# Minibinder mutations against antibiotic biosynthesis monooxygenase

The target was an antibiotic biosynthesis monooxygenase from Pseudomonadota, or possibly one domain of it.

Target sequence: MTRDASYYTILVEFDLKPGCRTAFMPLMLENARSSLSDEPGCLVFDVLSRADDEERVVLYEVYRDKSAFDAHLRAPHFLSFDAAIGDYVAAKRVIELSMESPPSAVTM

Starting binder sequence: PLSPEERRELVRFVEEVGPEIRALLERLEARIPDEYDVMRLRAALEAMEDAYEMFRAGDPEGDRKLAAHVRHVDKLAREAARLE

Structure prediction before any mutation:
């Protein structure tokens, strides 16, 4: 069996609508928790805010492979999250990344 | 619970609007298959189609689940249409 080391890695940026952080963040944190708890292929799901603007939320996500990311997109907790947050988000960007070094968080 | 009219509107969406959304999805996949909004729409559309099978089978939660999926697919399709 050939080992596949092609992690699927993304950076997600949300610009929240003014005043929506209080409603958005609990949903985001539950989605992150459920992703790590319920998805064997979700290896990292870090939720951050910009230090200079807490209404700009950043996610760093690592999945075992693209198939694991496909499974994430079909998960009930993700579908519920995605449906619930639309009114809180002014803009969203998803940036696919290439893992250039051994993933230190996955080995922990 | 949904009224008979509301249930008919869900069926109409899946059977009449759903194929249009799938056509949009297939056009986008031919050009930008790995785009996040495209992959996300496919996942949501498949979830709606699965919910529709359960709805037609008479699942006690079917009305509510299908309604939620229809609403979400409609929104995601509008977002994805901006990529065309």
């Amino acid at each position: 069996m050939t080992r596949d080391a092609s992690y699927y890695t993304i950076l997600v940026e949300f610009d929240l609508k003014p005043g929506c952080r209080t409603a958005f963040m609990p949903l985001m944190l539950e989605n992150a928790r459920s992703s790590l708890s319920d998805e064997p292929g979700c290896l990292v799901f870090d939720v951050l805010s910009r230090a200079d603007d807490e209404e700009r939320v950043v996610l760093y996500e690592v999945y075992r492979d693209k198939s694991a990311f496909d499974a994430h997109l079909r998960a009930p907790h993700f579908l519920s999250f995605d449906a619930a947050i639309g009114d809180y988000v002014a803009a969203k960007r998803v940036i696919e990344l290439s893992m250039e070094s051994p993933p230190s968080a996955v080995t922990m | 619970p949904l009224s008979p009219e509301e249930r008919r509107e869900l069926v109409r969406f899946v059977e009449e609007v759903g194929p249009e959304i799938r056509a949009l999805l297939e056009r986008l996949e031919a050009r930008i298959p790995d785009e996040y909004d495209v992959m996300r729409l496919r996942a949501a559309l498949e979830a709606m189609e699965d919910a529709y099978e359960m709805f037609r089978a008479g699942d006690p939660e079917g009305d509510r689940k299908l309604a939620a999926h229809v609403r979400h697919v409609d929104k995601l399709a509008r977002e994805a249409a901006r990529l065309e």

All structures here were predicted, and every statement about binding came from a calculation on their interfaces, not from a measurement.

## Step 1: R40K + L76F

The starting design was the first reference. Its Arg40, on helix 2, formed a salt bridge with target Asp82 and lay near the like-charged target Lys92, while its Leu76, on helix 3, grazed Asp82. With R40K + L76F, the design ranked far lower. No reliable bound arrangement emerged, and this step alone could not separate the effects of the two mutations.

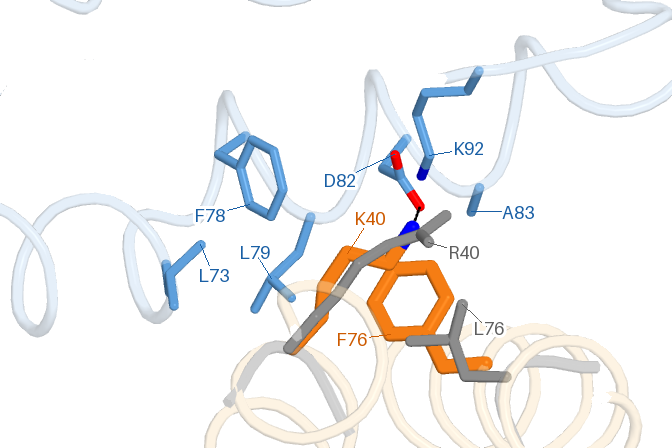
R40K + L76F near target Leu79, Asp82 and Lys92, with old side chains in gray, new ones in orange and target residues in blue. These views use one predicted model apiece and draw its polar contacts as dashes; the text counts only contacts that most of the models share.

## Step 2: A43G + K75Q

Before A43G + K75Q, binder Ala43 on helix 2 rested against target Leu73 and Arg74, and binder Lys75 on helix 3 just reached target Gly86. The pair was predicted to boost binding and became the reference.

Gly43 only brushed target Leu73, Arg74 and Leu79. Binder His72 gained packing against Leu79, and binder Arg42 came near the like-charged Arg74. Removing a methyl group may have let the helices settle differently, but neither mutation was tested alone.

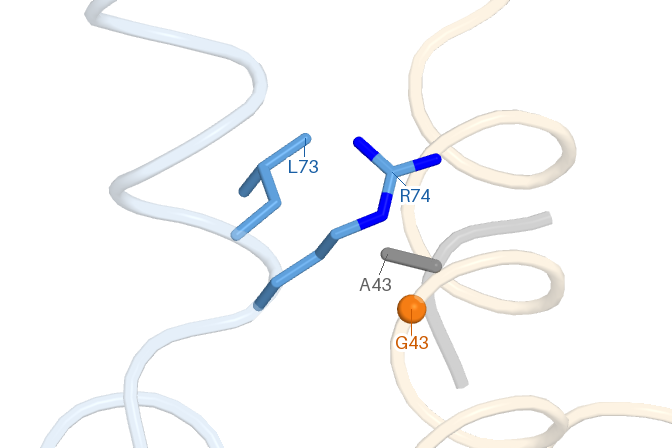
A43G beside target Leu73 and Arg74.

## Step 3: E35D

E35D shortened an acidic residue in a binder loop that had no consistent contact with the target. The calculation favored it, and it was carried forward.

Asp35 made no lasting contact either. Elsewhere, binder Glu46 gained packing against target Arg74, binder Arg42 no longer sat near that arginine, and binder Met39 lost contact with target Lys66 and Leu73. Reduced charge repulsion may have helped, though any such effect was indirect.

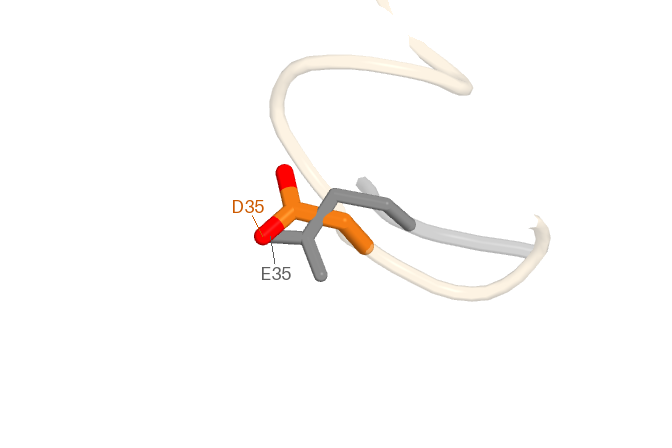
E35D, with no target residue near enough to be shown.

## Step 4: Y36E + E46Y

Y36E + E46Y changed two residues on binder helix 2. Tyr36 lay against target Phe69, Lys92 and Val94 and hydrogen-bonded to Lys92, while Glu46 met target Arg74 through both packing and a salt bridge. The variant was strongly disfavored and could not be placed on the target with confidence. Losing the aromatic contact, the charge pair or both could explain this.

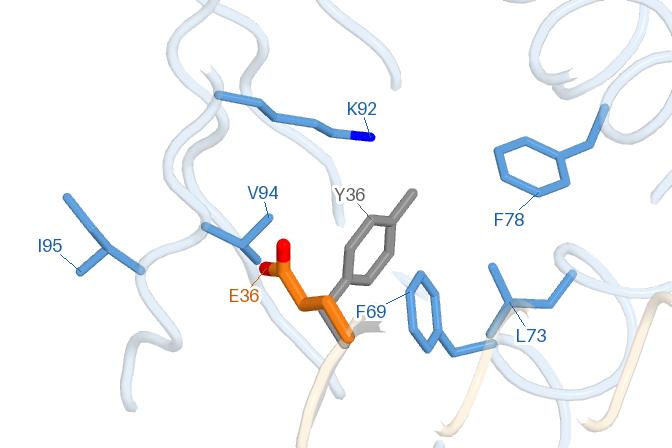
Y36E overlaid on the reference pose, with target Phe69, Lys92 and Val94.

## Step 5: A44D

Binder Ala44, on helix 2, made light contact with target Leu73 and Leu79. A44D was predicted to diminish binding sharply, and no well-defined complex resulted. A carboxylate beside two leucines would probably lose water without gaining a polar partner, and it may also have been too large for the space.

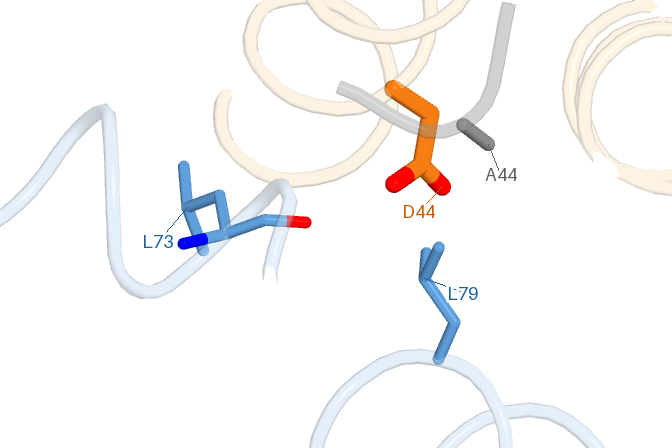
A44D next to target Leu73 and Leu79.

## Step 6: A44K + E46Y

A44K + E46Y replaced the binder alanine bordering target Leu73 and Leu79, along with the glutamate paired with target Arg74. This design ranked far below the reference, and its placement was uncertain. Lysine may have suited the nonpolar surroundings no better than aspartate, but the simultaneous removal of the salt bridge left the cause unresolved.

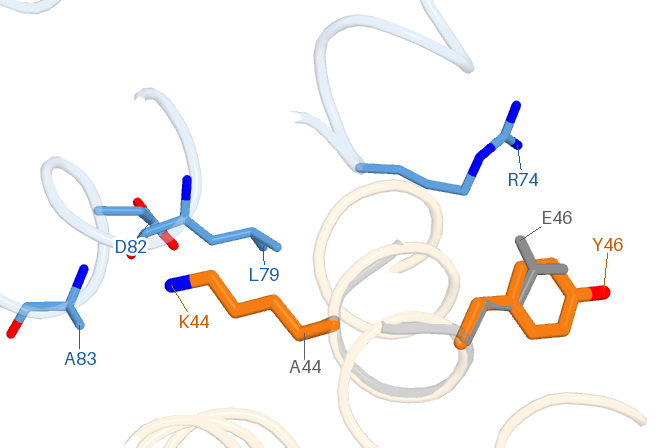
A44K + E46Y overlaid on the reference pose, with target Arg74, Leu79, Asp82 and Ala83.

## Step 7: R40Y

R40Y put an aromatic ring in place of the binder arginine that paired with target Asp82 near target Lys92. The calculation heavily disfavored the mutation and gave no dependable binding geometry. Tyrosine cannot form a salt bridge, which suggested that the pairing with Asp82 was worth more than any relief from repulsion by Lys92.

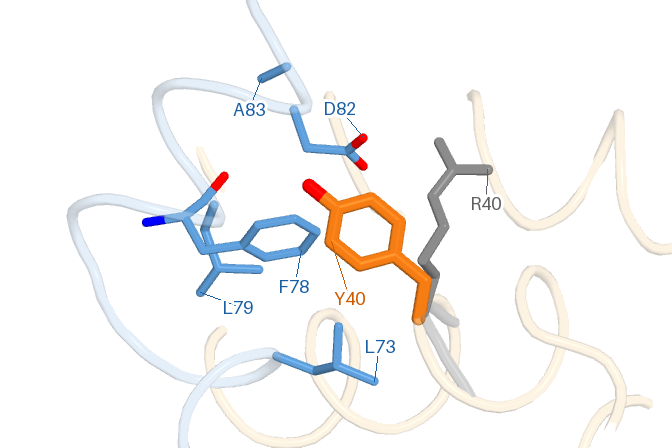
R40Y superimposed on the reference pose, near target Leu73, Phe78 and Asp82.

## Step 8: L76F

L76F was made on its own, at the binder leucine that grazed target Asp82. Predicted binding fell steeply, with no convincing complex. The rigid ring may have been too bulky for this part of helix 3. Since L76F was so damaging alone, step 1 gave no clear verdict on lysine at binder position 40.

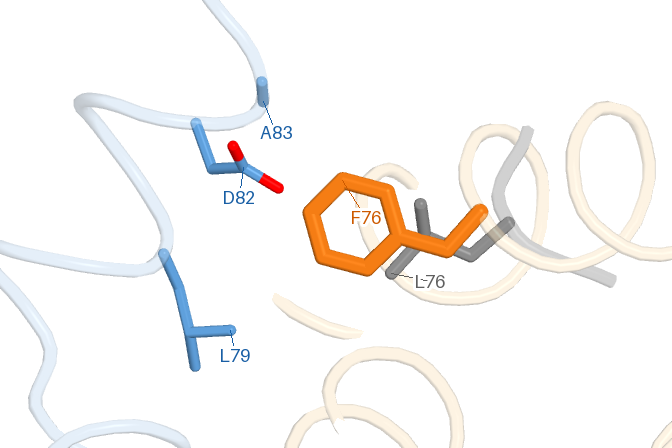
L76F with target Leu79, Asp82 and Ala83.

## Step 9: L76M

L76M exchanged the same binder leucine, at the edge of target Asp82, for a flexible, unbranched side chain. The design ranked lower than the reference. Met76 touched Asp82 just as lightly as leucine had, so the contacts did not explain the drop.

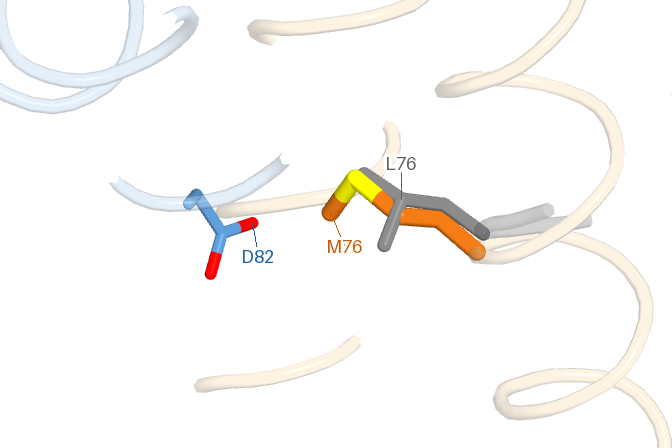
L76M beside target Asp82.

## Step 10: H69L

Binder His69, on helix 3, had only marginal contact with target Leu79. H69L was predicted to boost binding and joined the reference.

Leu69 packed against Leu79, while binder His72 gave up its packing on that residue. A nonpolar side chain probably matched the target leucine better than the polar imidazole ring had.

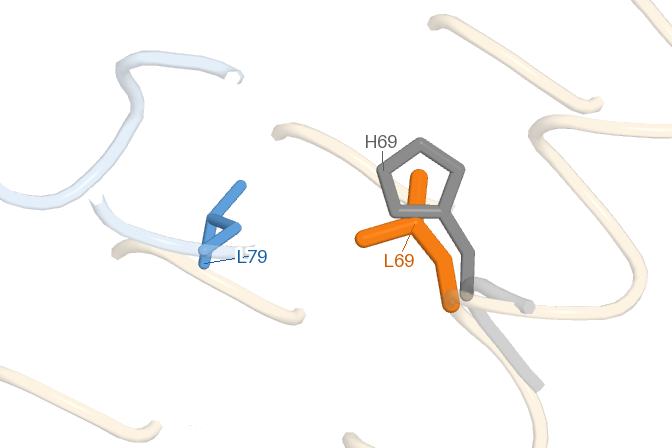
H69L beside target Leu79.

## Step 11: R40V + L69G

R40V + L69G altered the binder arginine paired with target Asp82 and the newly introduced leucine resting on target Leu79. The combination ranked much lower.

Val40 packed against target Leu73 and Phe78, but the salt bridge was gone. Gly69 had no persistent contact, and binder Glu46 lost its packing on target Arg74. The new nonpolar contacts apparently did not offset these losses, and glycine may also have loosened helix 3. Each mutation's share remained unknown.

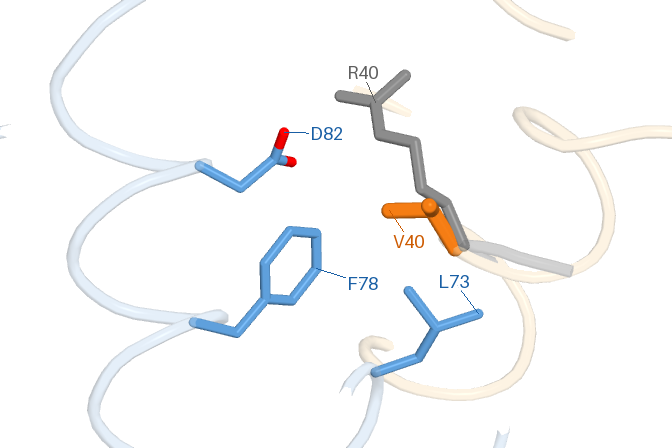
R40V with target Leu73, Phe78 and Asp82.

## Step 12: R40D

R40D reversed the charge of binder Arg40, the partner of target Asp82 and a neighbor of target Lys92. It was strongly disfavored by the calculation, which found no trustworthy pose. Although an acid might attract Lys92, it would probably repel Asp82. As with tyrosine, the result pointed to a need for the salt bridge.

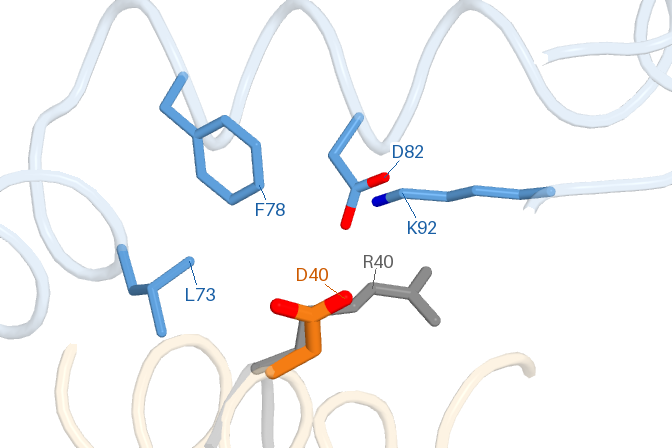
R40D among target Leu73, Phe78, Asp82 and Lys92.

## Step 13: L76M

L76M was tried again, now in the reference carrying Leu69, where binder Leu76 still skimmed target Asp82. The ranking was essentially unchanged, and leucine was retained.

Met76 kept the faint contact, and binder Arg40 was no longer close to target Lys92. The difference from step 9 could reflect the altered background or variability in the calculation.

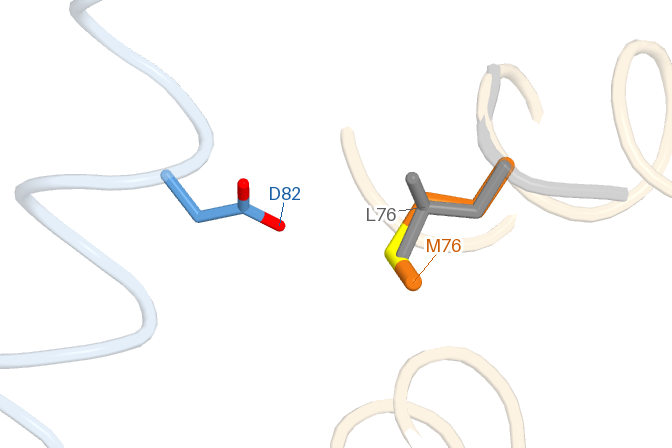
L76M shown with target Asp82.

## Step 14: R42K

Binder Arg42, on helix 2, had no regular partner on the target in the current reference. R42K left predicted binding about level and was not adopted. Lys42 also stayed clear of the target, so little effect would be expected from a swap that preserved the charge.

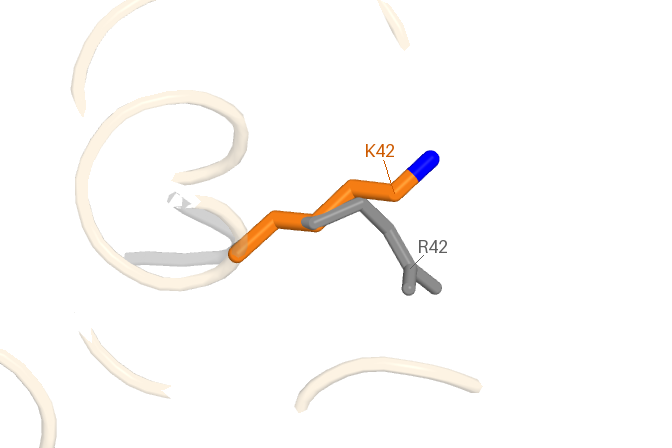
R42K, with no target residue within drawing distance.

## Step 15: A47L

A47L enlarged a binder alanine on helix 2 that lightly touched target Arg74 and Leu79. The mutation was predicted to diminish binding greatly, and the binder had no clearly defined position on the target. Leucine may have extended too far for the gap between the two surfaces.

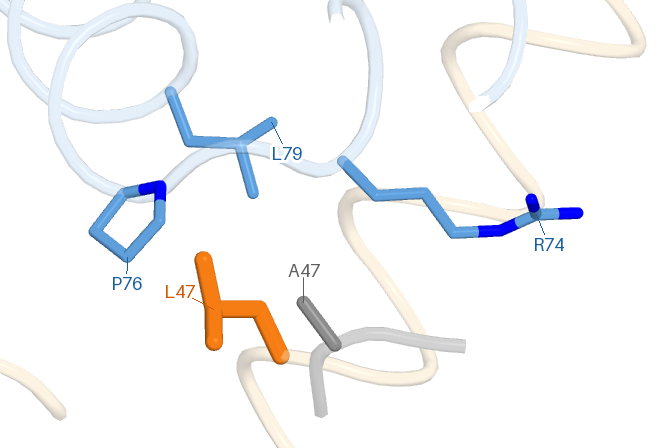
A47L near target Arg74, Pro76 and Leu79.

## Step 16: A47V

A47V made a smaller addition at binder Ala47, again starting from slight contact with target Arg74 and Leu79. It ranked about even with the reference, which kept alanine.

Val47 packed against both target residues, but binder Leu69 lost its packing on Leu79. The two binder side chains may have competed for the same surface, so that one contact merely replaced another.

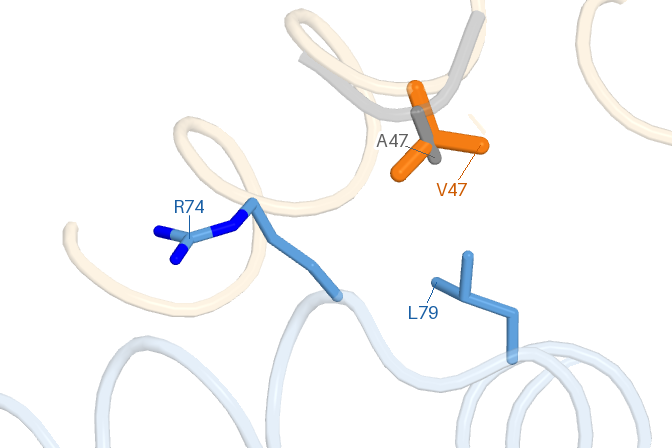
A47V beside target Arg74 and Leu79.

## Step 17: D50E

D50E lengthened binder Asp50, a helix 2 residue without sustained target contact. The calculation neither favored nor disfavored it, and the reference stood. Glu50 did not engage the target either, consistent with a position outside the interface.

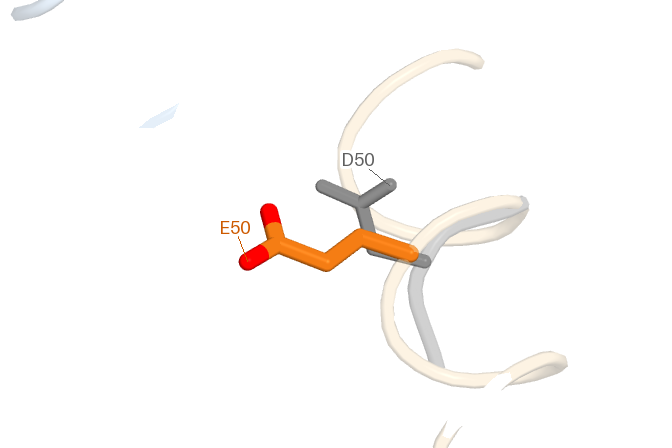
D50E, with no target residue close enough to appear.

## Step 18: L76V

L76V shortened the binder leucine that just reached target Asp82. Predicted binding held roughly steady, and the mutation was not kept. Val76 preserved the glancing contact. Taken with the methionine and phenylalanine results, this suggested that the position contributed little directly but had limited room for bulk.

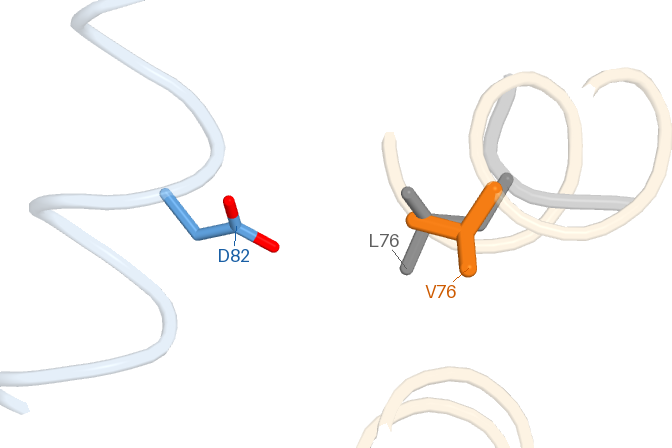
L76V next to target Asp82.

## Step 19: A47W

A47W introduced a large indole ring at binder Ala47, which bordered target Arg74 and Leu79. The variant ranked far lower than the reference.

Trp47 packed against Leu79, but binder Leu69 and Glu46 lost their packing on Leu79 and Arg74, respectively. Binder Met39 shifted from target Phe69 to target Asp70 and Leu73, and binder Tyr36 also picked up Leu73. Such widespread changes suggested that the ring had pushed the binder out of its earlier fit.

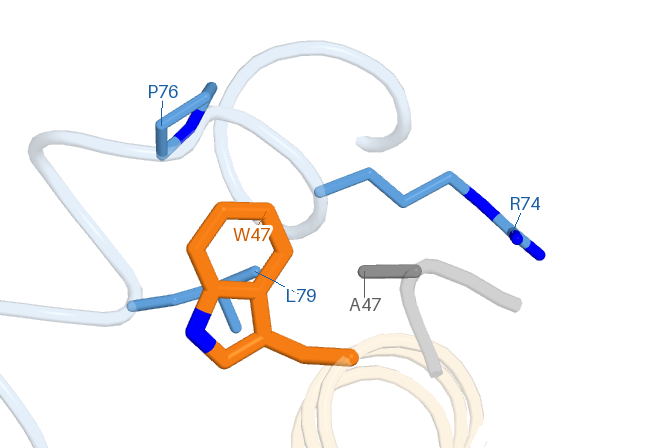
A47W with target Arg74, Pro76 and Leu79.

## Final design and what the target wants

The best design was the reference set in step 10, carrying E35D + A43G + H69L + K75Q. It ranked far higher than the starting design, and its interface was predicted with confidence.

Final binder sequence: PLSPEERRELVRFVEEVGPEIRALLERLEARIPDDYDVMRLRGALEAMEDAYEMFRAGDPEGDRKLAALVRHVDQLAREAARLE

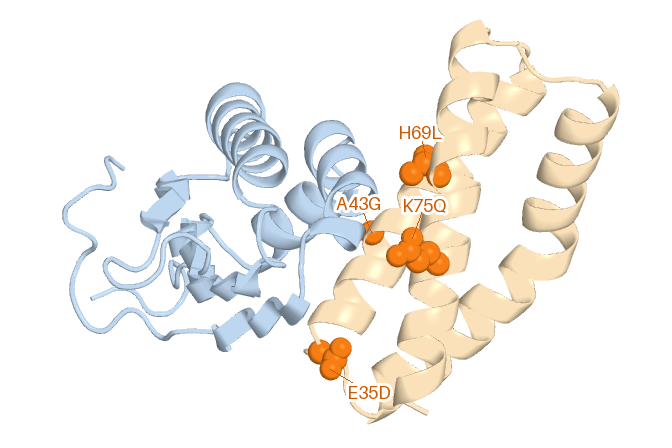
The whole final complex, with the target in pale blue, the binder in pale orange and side chains that differ from the start as orange spheres.

The predictions favored a binder that combined nonpolar packing with complementary charges. On binder helix 2, aromatic Tyr36 covered target Phe69, Lys92 and Val94 and hydrogen-bonded to Lys92, while Met39 added packing on Phe69. Positive Arg40 paired with target Asp82, and negative Glu46 with target Arg74. On binder helix 3, nonpolar Leu69 met target Leu79, and His72 hydrogen-bonded to target Asp82 while resting against it and Ala83.

Single mutations supported arginine at binder position 40 and leucine at 69. Support for Tyr36 and Glu46 came only from contacts and paired mutations, and Met39 and His72 were never varied. The calculation also preferred Asp35 in the loop, and Gly43 together with Gln75.

The predictions favored keeping the target-facing side of helix 2 compact, with alanine at binder position 44 and alanine or valine at 47. They argued against charge at 44, leucine or tryptophan at 47, phenylalanine at 76 and giving up the salt bridge to target Asp82. Conservative swaps at binder positions 42 and 50 offered no predicted gain, and neither did extra packing at 47 that displaced existing contacts.